A glutamate sat at the centre of this site, on the face of a helix, with acidic side chains, lysines and a few hydrophobic residues around it. It belonged to our target, a DUF1476 domain-containing protein from Alphaproteobacteria, and the binder facing it was a nanobody. Every structure and every effect on binding you will meet here came from computation, not from an experiment.

The target sequence was: MGHEMDFVRQGEMKFKVIARRNKLLGLWAAEKMGITGETAKEYSKEVVASDFEEPGDDDVVRKVMKDFAEKDVGVSEDQLRQEMDALLGVALGQIKSDSA

The starting nanobody was: EVQLVESGGGLVQPGGSLRLSCAASGFTFSSASFSWVRQAPGKGLEWIGRIGIVGTTEYNPSLKSLVTISRDNSKNTLYLQMNSLRAEDTATYYCAKDNYEDMRPGNGLSGLDYWGQGTTVTVSS

Backbone model:
């Protein structure tokens, strides 16, 4: 019983953290492409939406790498994945704080 | 108000090409993503492809060799280029604005909440 509740809470936490990471990644990627303001916010929605099409991070990486190629942004896939790892930690901290 | 108006449809011979246009108004075009969708007579809706804010595209794999989607932010216009048209490509073609939700994907037909009235393409000899 306690383990089932722990799995549910862990699953909800993971989903929230991943969604937050993808939002942060989208804003970071927008900055790399010179996209600011409202357009950057809308771009981050595209990034969040791309992760729900297939399991894992491959859809997000594919989306952002294609957009970088279109804008001649010289960020490698390895660099992108490193940023995603860093932003996962930031996202976790933000979700735990609950403060806006 | 959000408006999407397709144009460029008509009669074309098999093997021909056609470029459809979608004129948009009532919102910031450069901040939006779009899809093209079609419906053949007596058939359901078929998603053709999508173009994102920075201009990258994704296509229905069954149509990828036939179509190219582009956008011109200076003209608030979305385009669908179709080549090597066949009788089975006869359909009404729609453009649609993708209205992403915070926590949900806007791929395929999901999330398309503003549609044009469509333009009809007939492929016949």

Numbering runs sequentially along each chain, not by an antibody scheme, and that glutamate was Glu46. In the binder's CDR1, Ser33 hydrogen-bonded to it, and Ser31 to target Thr39. In CDR2, Ile53 and Val54 supplied hydrophobic packing, while Thr56 and Thr57 hydrogen-bonded to target Asp67 and Lys66, respectively. CDR3 made contact through Tyr100 and Pro105. Each mutant was made from, and compared with, the best design so far, which I will call the parent.

The first mutant combined V54Y, M103I and N107Y, and it ranked far worse. In the parent, binder Val54 nestled against target Met33, Asp67 and Lys71. Over in CDR3, Met103 only grazed target Phe52, and Asn107 had no consistent partner. The mutant could not be placed reliably on the target. Tyrosine may have been too large for the valine's niche, but no single substitution could be blamed.

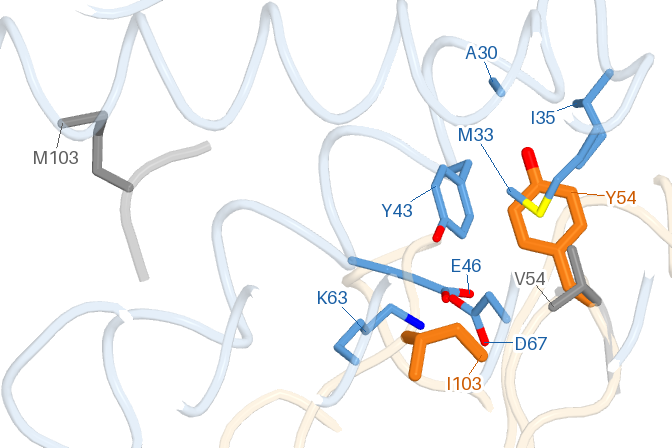
V54Y and M103I are overlaid on the parent's pose near target Met33, Tyr43 and Asp67, with old side chains gray, new ones orange and target residues blue. These views use one predicted model apiece and draw its polar contacts as dashes; only those that persist from model to model count as bonds in the text.

Next came G52K in CDR2, and its predicted effect was strongly negative. The glycine had lain just within reach of target Glu46, and with lysine the pose became uncertain. A positive charge looks attractive beside a glutamate, but there was probably no room for so long a side chain.

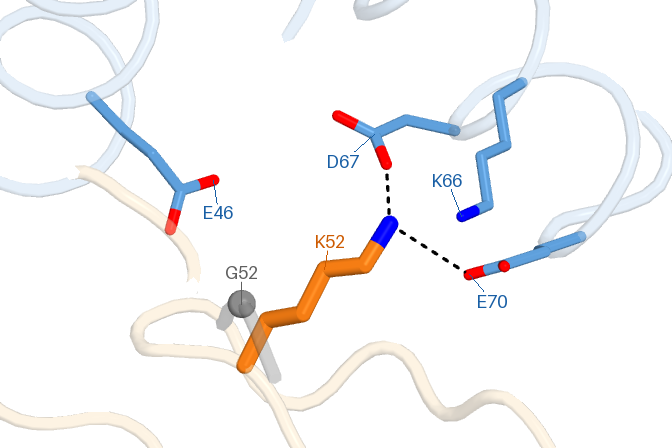
G52K is shown with target Glu46, Lys66, Asp67 and Glu70.

Its neighbour, I53L, ranked worse. Binder Ile53 had rested on target Glu42, Tyr43 and Glu46, with a backbone hydrogen bond to Glu46, whereas the leucine mutant found no dependable binding mode. These side chains are isomers, so the fit seemed to depend on where the chain branched.

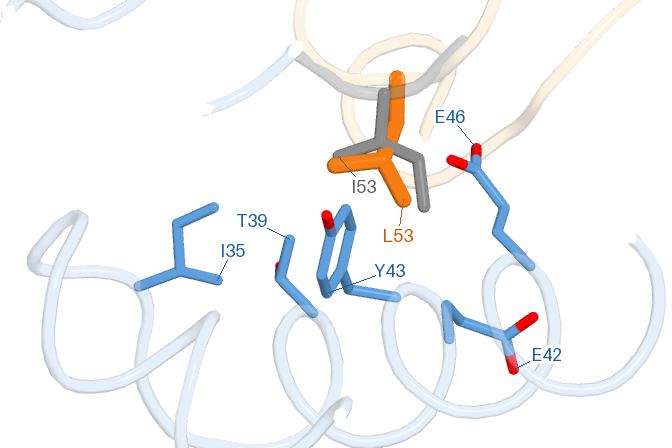
I53L appears beside target Glu42, Tyr43 and Glu46.

In CDR3, Y100D was computed to be highly unfavorable. The tyrosine had covered target Lys45, Glu46 and Ala49, and without it the complex was poorly defined. Aspartate removed the ring and brought a negative charge toward an already acidic helix, so repulsion was a plausible cause.

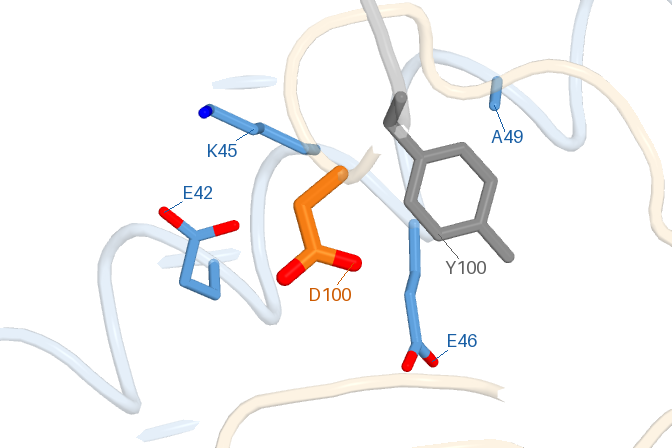
Y100D is laid onto the parent's pose, with target Glu42, Lys45, Glu46 and Ala49.

With S31H, V54W and Y100K together, predicted affinity was much lower. This mutant altered a contact in every CDR: the serine bonded to target Thr39, the valine against target Met33 and the tyrosine over target Lys45. No trustworthy pose emerged. Crowding by tryptophan was one suspect, although the other substitutions could equally have contributed.

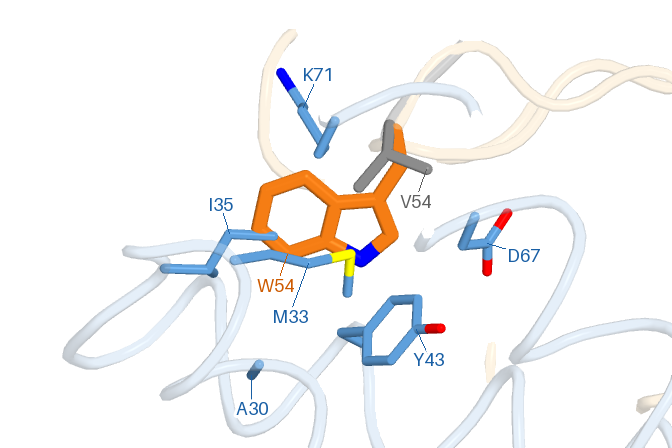
V54W is superimposed on the parent's pose among target Met33, Ile35, Tyr43, Asp67 and Lys71.

The combination of V54P, Y100F and D102Y ranked far worse. Binder Asp102 had made no lasting contact, but Val54 and Tyr100 were both part of the interface. The model could not settle on a placement for this mutant, which left no new contacts to tell us where the trouble lay.

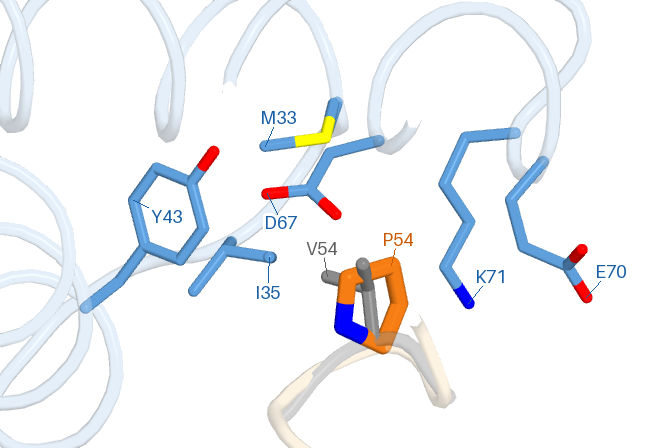
V54P from the triple mutant is drawn on the parent's pose, near target Met33, Tyr43 and Asp67.

V54P then appeared alone, and the predicted effect was again strongly negative. The valine's seat against target Met33, Asp67 and Lys71 gave way to an uncertain pose, so this substitution was enough to do serious harm without the other two. Proline restricts the backbone and removes its amide hydrogen, and either could have disturbed the CDR2 turn.

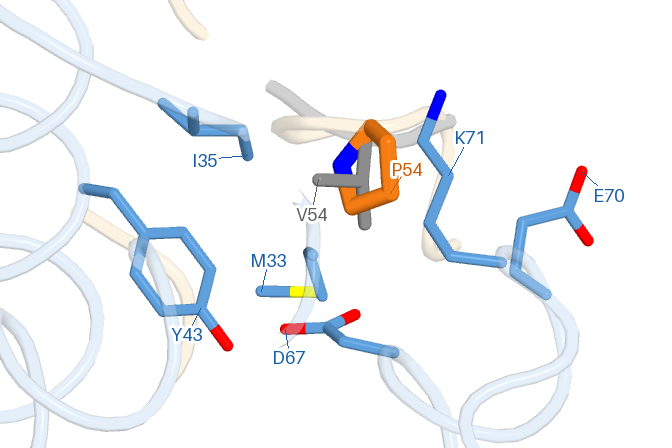
V54P alone is overlaid on the parent's pose, with target Met33, Tyr43, Asp67 and Lys71.

M103L left predicted affinity essentially unchanged. Where the methionine had brushed target Phe52, leucine packed against both Val48 and Phe52, but binder Pro105 lost its own hold on Phe52. One contact had apparently been traded for another, and the substitution was not kept.

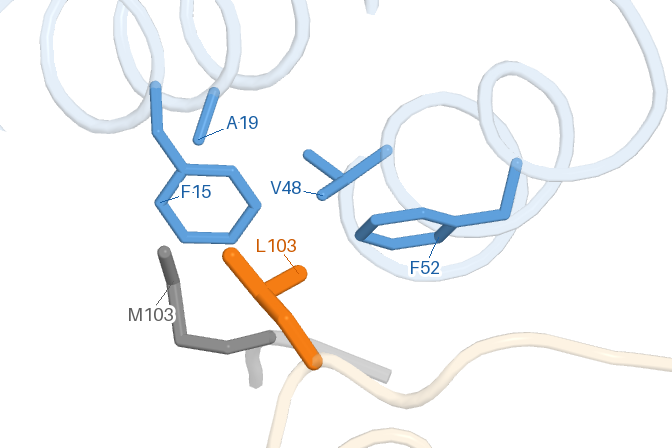
M103L is shown with target Phe15, Ala19, Val48 and Phe52.

A mutant carrying S33A, Y100P and G108P ranked far better. Binder Ala33 gave up the serine's hydrogen bond and scarcely reached target Glu46. Pro100 kept only target Lys45 from the tyrosine's footprint, and binder position 108 had no stable contact before or after. Elsewhere, Ser31 gained packing against target Glu38, while Thr56 lost it against target Glu70.

Those contacts hardly explained so large a gain. The prolines may have stiffened CDR3 in a useful shape, or alanine may have fitted better beside the glutamate, but none was tested alone. All three were carried forward in the new parent.

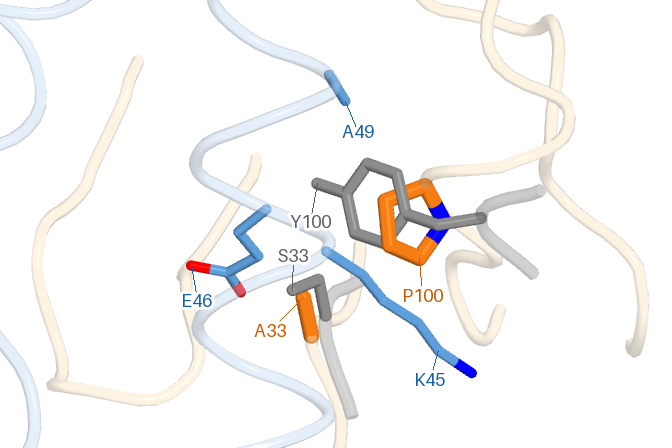
Y100P and S33A are seen opposite target Lys45, Glu46 and Ala49.

On that background, P100G was computed to be very unfavorable. The proline's packing against target Lys45 disappeared, glycine only skimmed target Ala49, and binder Ser31 lost touch with target Glu38. Going from the most constrained residue to the most flexible probably loosened the loop, besides removing a contact surface.

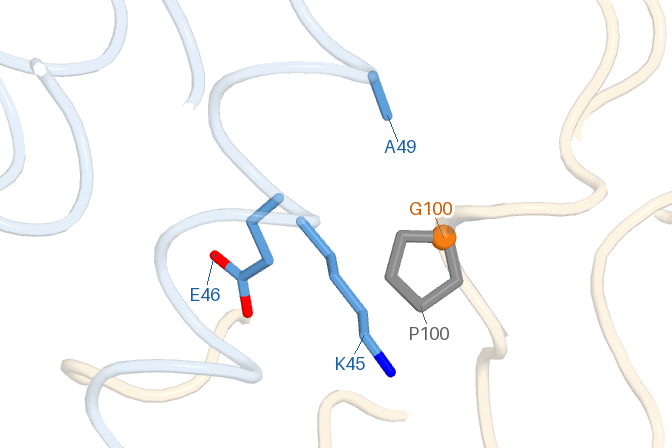
P100G is drawn with target Lys45, Glu46 and Ala49.

Together, V54A, G55S and P100F gave much lower predicted affinity. In this parent, binder Val54 touched target Tyr43 as well as Met33, Asp67 and Lys71, Gly55 lay lightly against target Glu70, and Pro100 met target Lys45. The mutant had no convincing pose. Shrinking the valine, replacing a turn glycine and removing the proline were all possible costs, and they could not be separated.

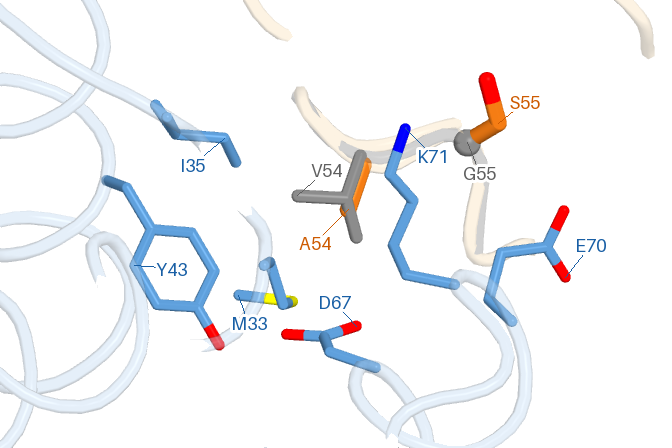
V54A and G55S are placed on the parent's pose near target Met33, Tyr43, Asp67 and Glu70.

For P105F, the predicted effect was negative. Like the proline, phenylalanine packed against target Phe52, and it also reached target Glu53. The contacts therefore did not account for the loss. Perhaps the proline's influence on the shape of CDR3 was worth more than the extra surface.

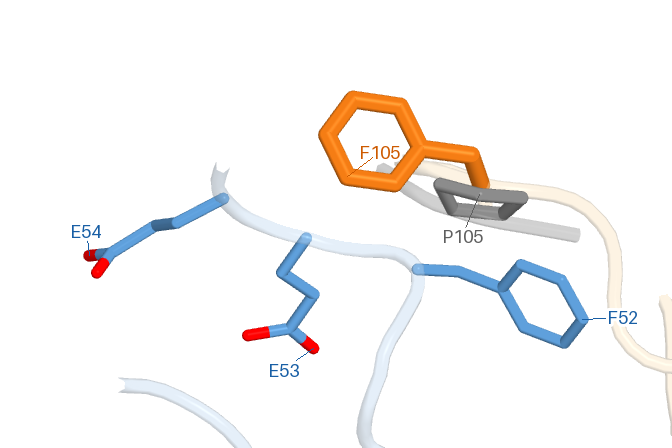
P105F appears with target Phe52, Glu53 and Glu54.

Back in CDR2, G55H ranked worse. Histidine made no more than the glycine's glancing contact with target Glu70. Binder Thr56 gained packing against target Asp67 and Glu70, but Ser31 came away from target Glu38. Glycine tolerates backbone angles that other residues resist, so replacing it may have strained the turn and shifted the binder.

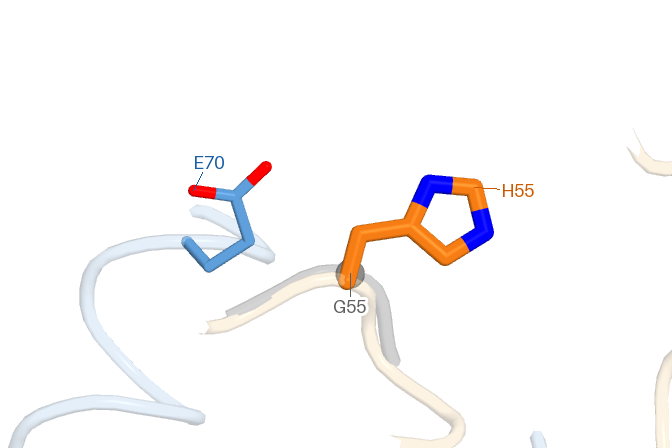
G55H is shown next to target Glu70.

V54P returned on the current parent and was computed to be strongly unfavorable. This time there was a pose to inspect, and proline touched the same target residues as valine: Met33, Tyr43, Asp67 and Lys71. Only the contact between binder Ser31 and target Glu38 was lost. Keeping the same neighbours was evidently not enough, which fitted the idea that proline distorted this turn.

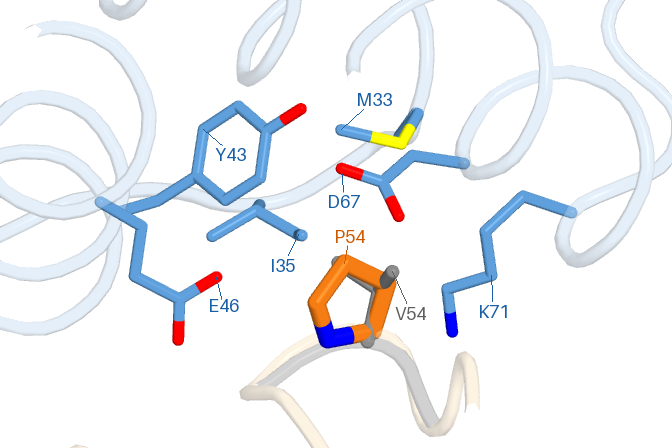
V54P sits among target Met33, Tyr43, Asp67 and Lys71.

Predicted affinity was lower with E101D. In the parent, binder Glu101 in CDR3 lay against target Lys45 and formed a salt bridge with it. Aspartate preserved both interactions, so the contacts offered no clear explanation. Being one methylene shorter, it may have met the lysine with poorer geometry.

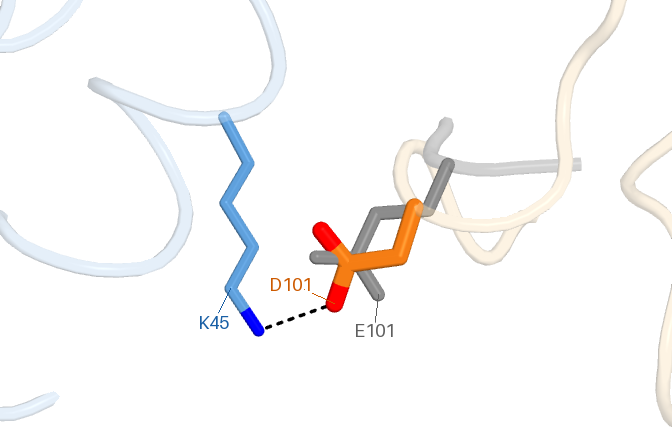
E101D is drawn facing target Lys45.

G52N had a positive predicted effect. Where glycine had hardly reached target Glu46, asparagine packed against it and hydrogen-bonded to both Glu46 and Asp67, linking acidic residues on separate target helices. Recall that lysine here had ranked far worse, though on an earlier parent. The space seemed to suit a compact, neutral hydrogen-bond donor better than a long, charged one. This mutant became the parent.

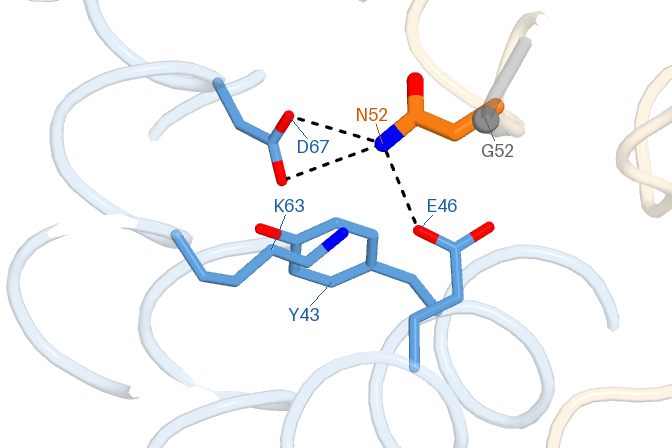
G52N is shown among target Tyr43, Glu46, Lys63 and Asp67.

E101Y was computed to be unfavorable. Tyrosine still leaned on target Lys45 but could not form the salt bridge, and binder Ile53 lost its packing against target Tyr43. Taken with the aspartate result, this suggested that position 101 benefited from both the charge and the length of glutamate.

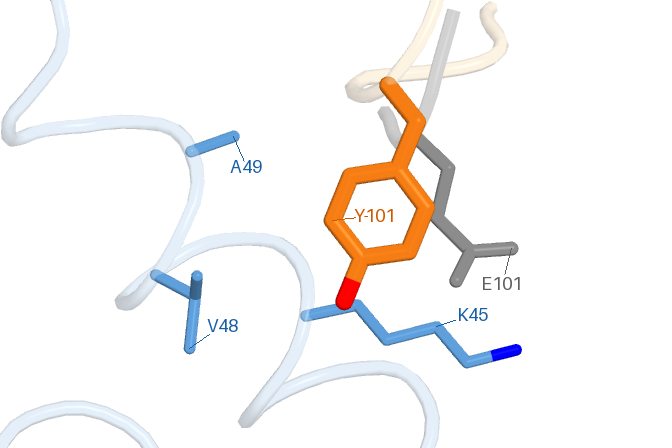
E101Y appears beside target Lys45, Val48 and Ala49.

With D102L, predicted affinity was higher. Neither aspartate nor leucine at this CDR3 position made a persistent contact, so the interface gave no direct reason. Removing a negative charge near an acidic target may have eased repulsion, or leucine may have helped the loop settle. The earlier D102Y told us little, because it had come with the damaging V54P. Leucine was kept.

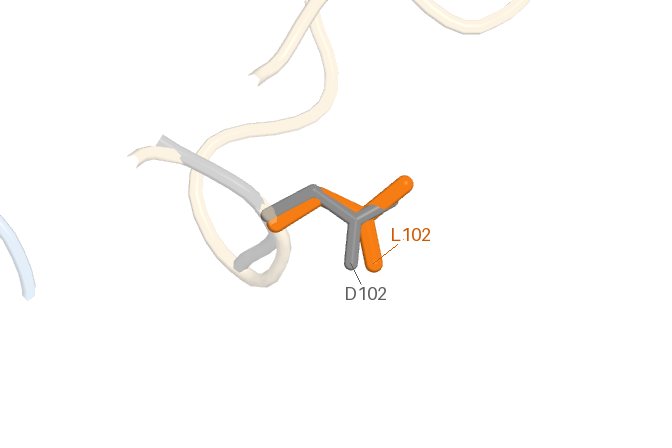
D102L is shown with no target residue close enough to be drawn.

That mutant was the best design overall. It carried S33A, G52N, Y100P, D102L and G108P, ranked far better than the starting nanobody, and had a confidently predicted interface.

Its sequence was: EVQLVESGGGLVQPGGSLRLSCAASGFTFSSAAFSWVRQAPGKGLEWIGRINIVGTTEYNPSLKSLVTISRDNSKNTLYLQMNSLRAEDTATYYCAKDNPELMRPGNPLSGLDYWGQGTTVTVSS

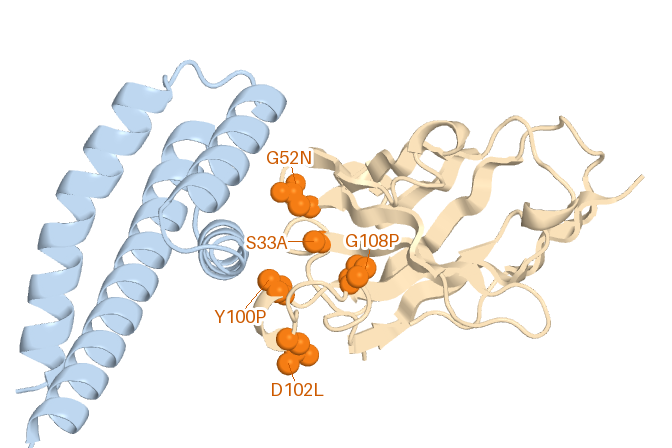
The whole final complex is shown with the target pale blue, the binder pale orange and the side chains that differ from the start as orange spheres.

So what did this target want from a binder? The predictions favored a closely fitted CDR2. That meant asparagine at 52 to bond with target Glu46 and Asp67, isoleucine at 53 against target Glu42, Tyr43 and Glu46, and valine at 54 among target Met33, Tyr43, Asp67 and Lys71. Glycine was preferred at 55, followed by Thr56 and the backbone of Thr57, bonding to target Asp67 and Lys66. In CDR1, Ser31 held the edge at target Glu38 and Thr39.

In CDR3, the predictions favored proline at 100 and glutamate at 101 against target Lys45, proline at 105 on target Phe52, and leucine over aspartate at 102. Binder Ala33 and Pro108 belonged to the favored design too, although their individual worth remained unknown.

The things to avoid, by the same predictions, were lysine at binder position 52, leucine at 53, proline and possibly large aromatics at 54, and bulky rings at 55 or 105. Aspartate or glycine at 100 was disfavored, as was shortening or neutralizing Glu101. On this acidic, helical surface, the modelled preference was for compact side chains and well-placed hydrogen bonds, and extra contact alone did not earn a better rank.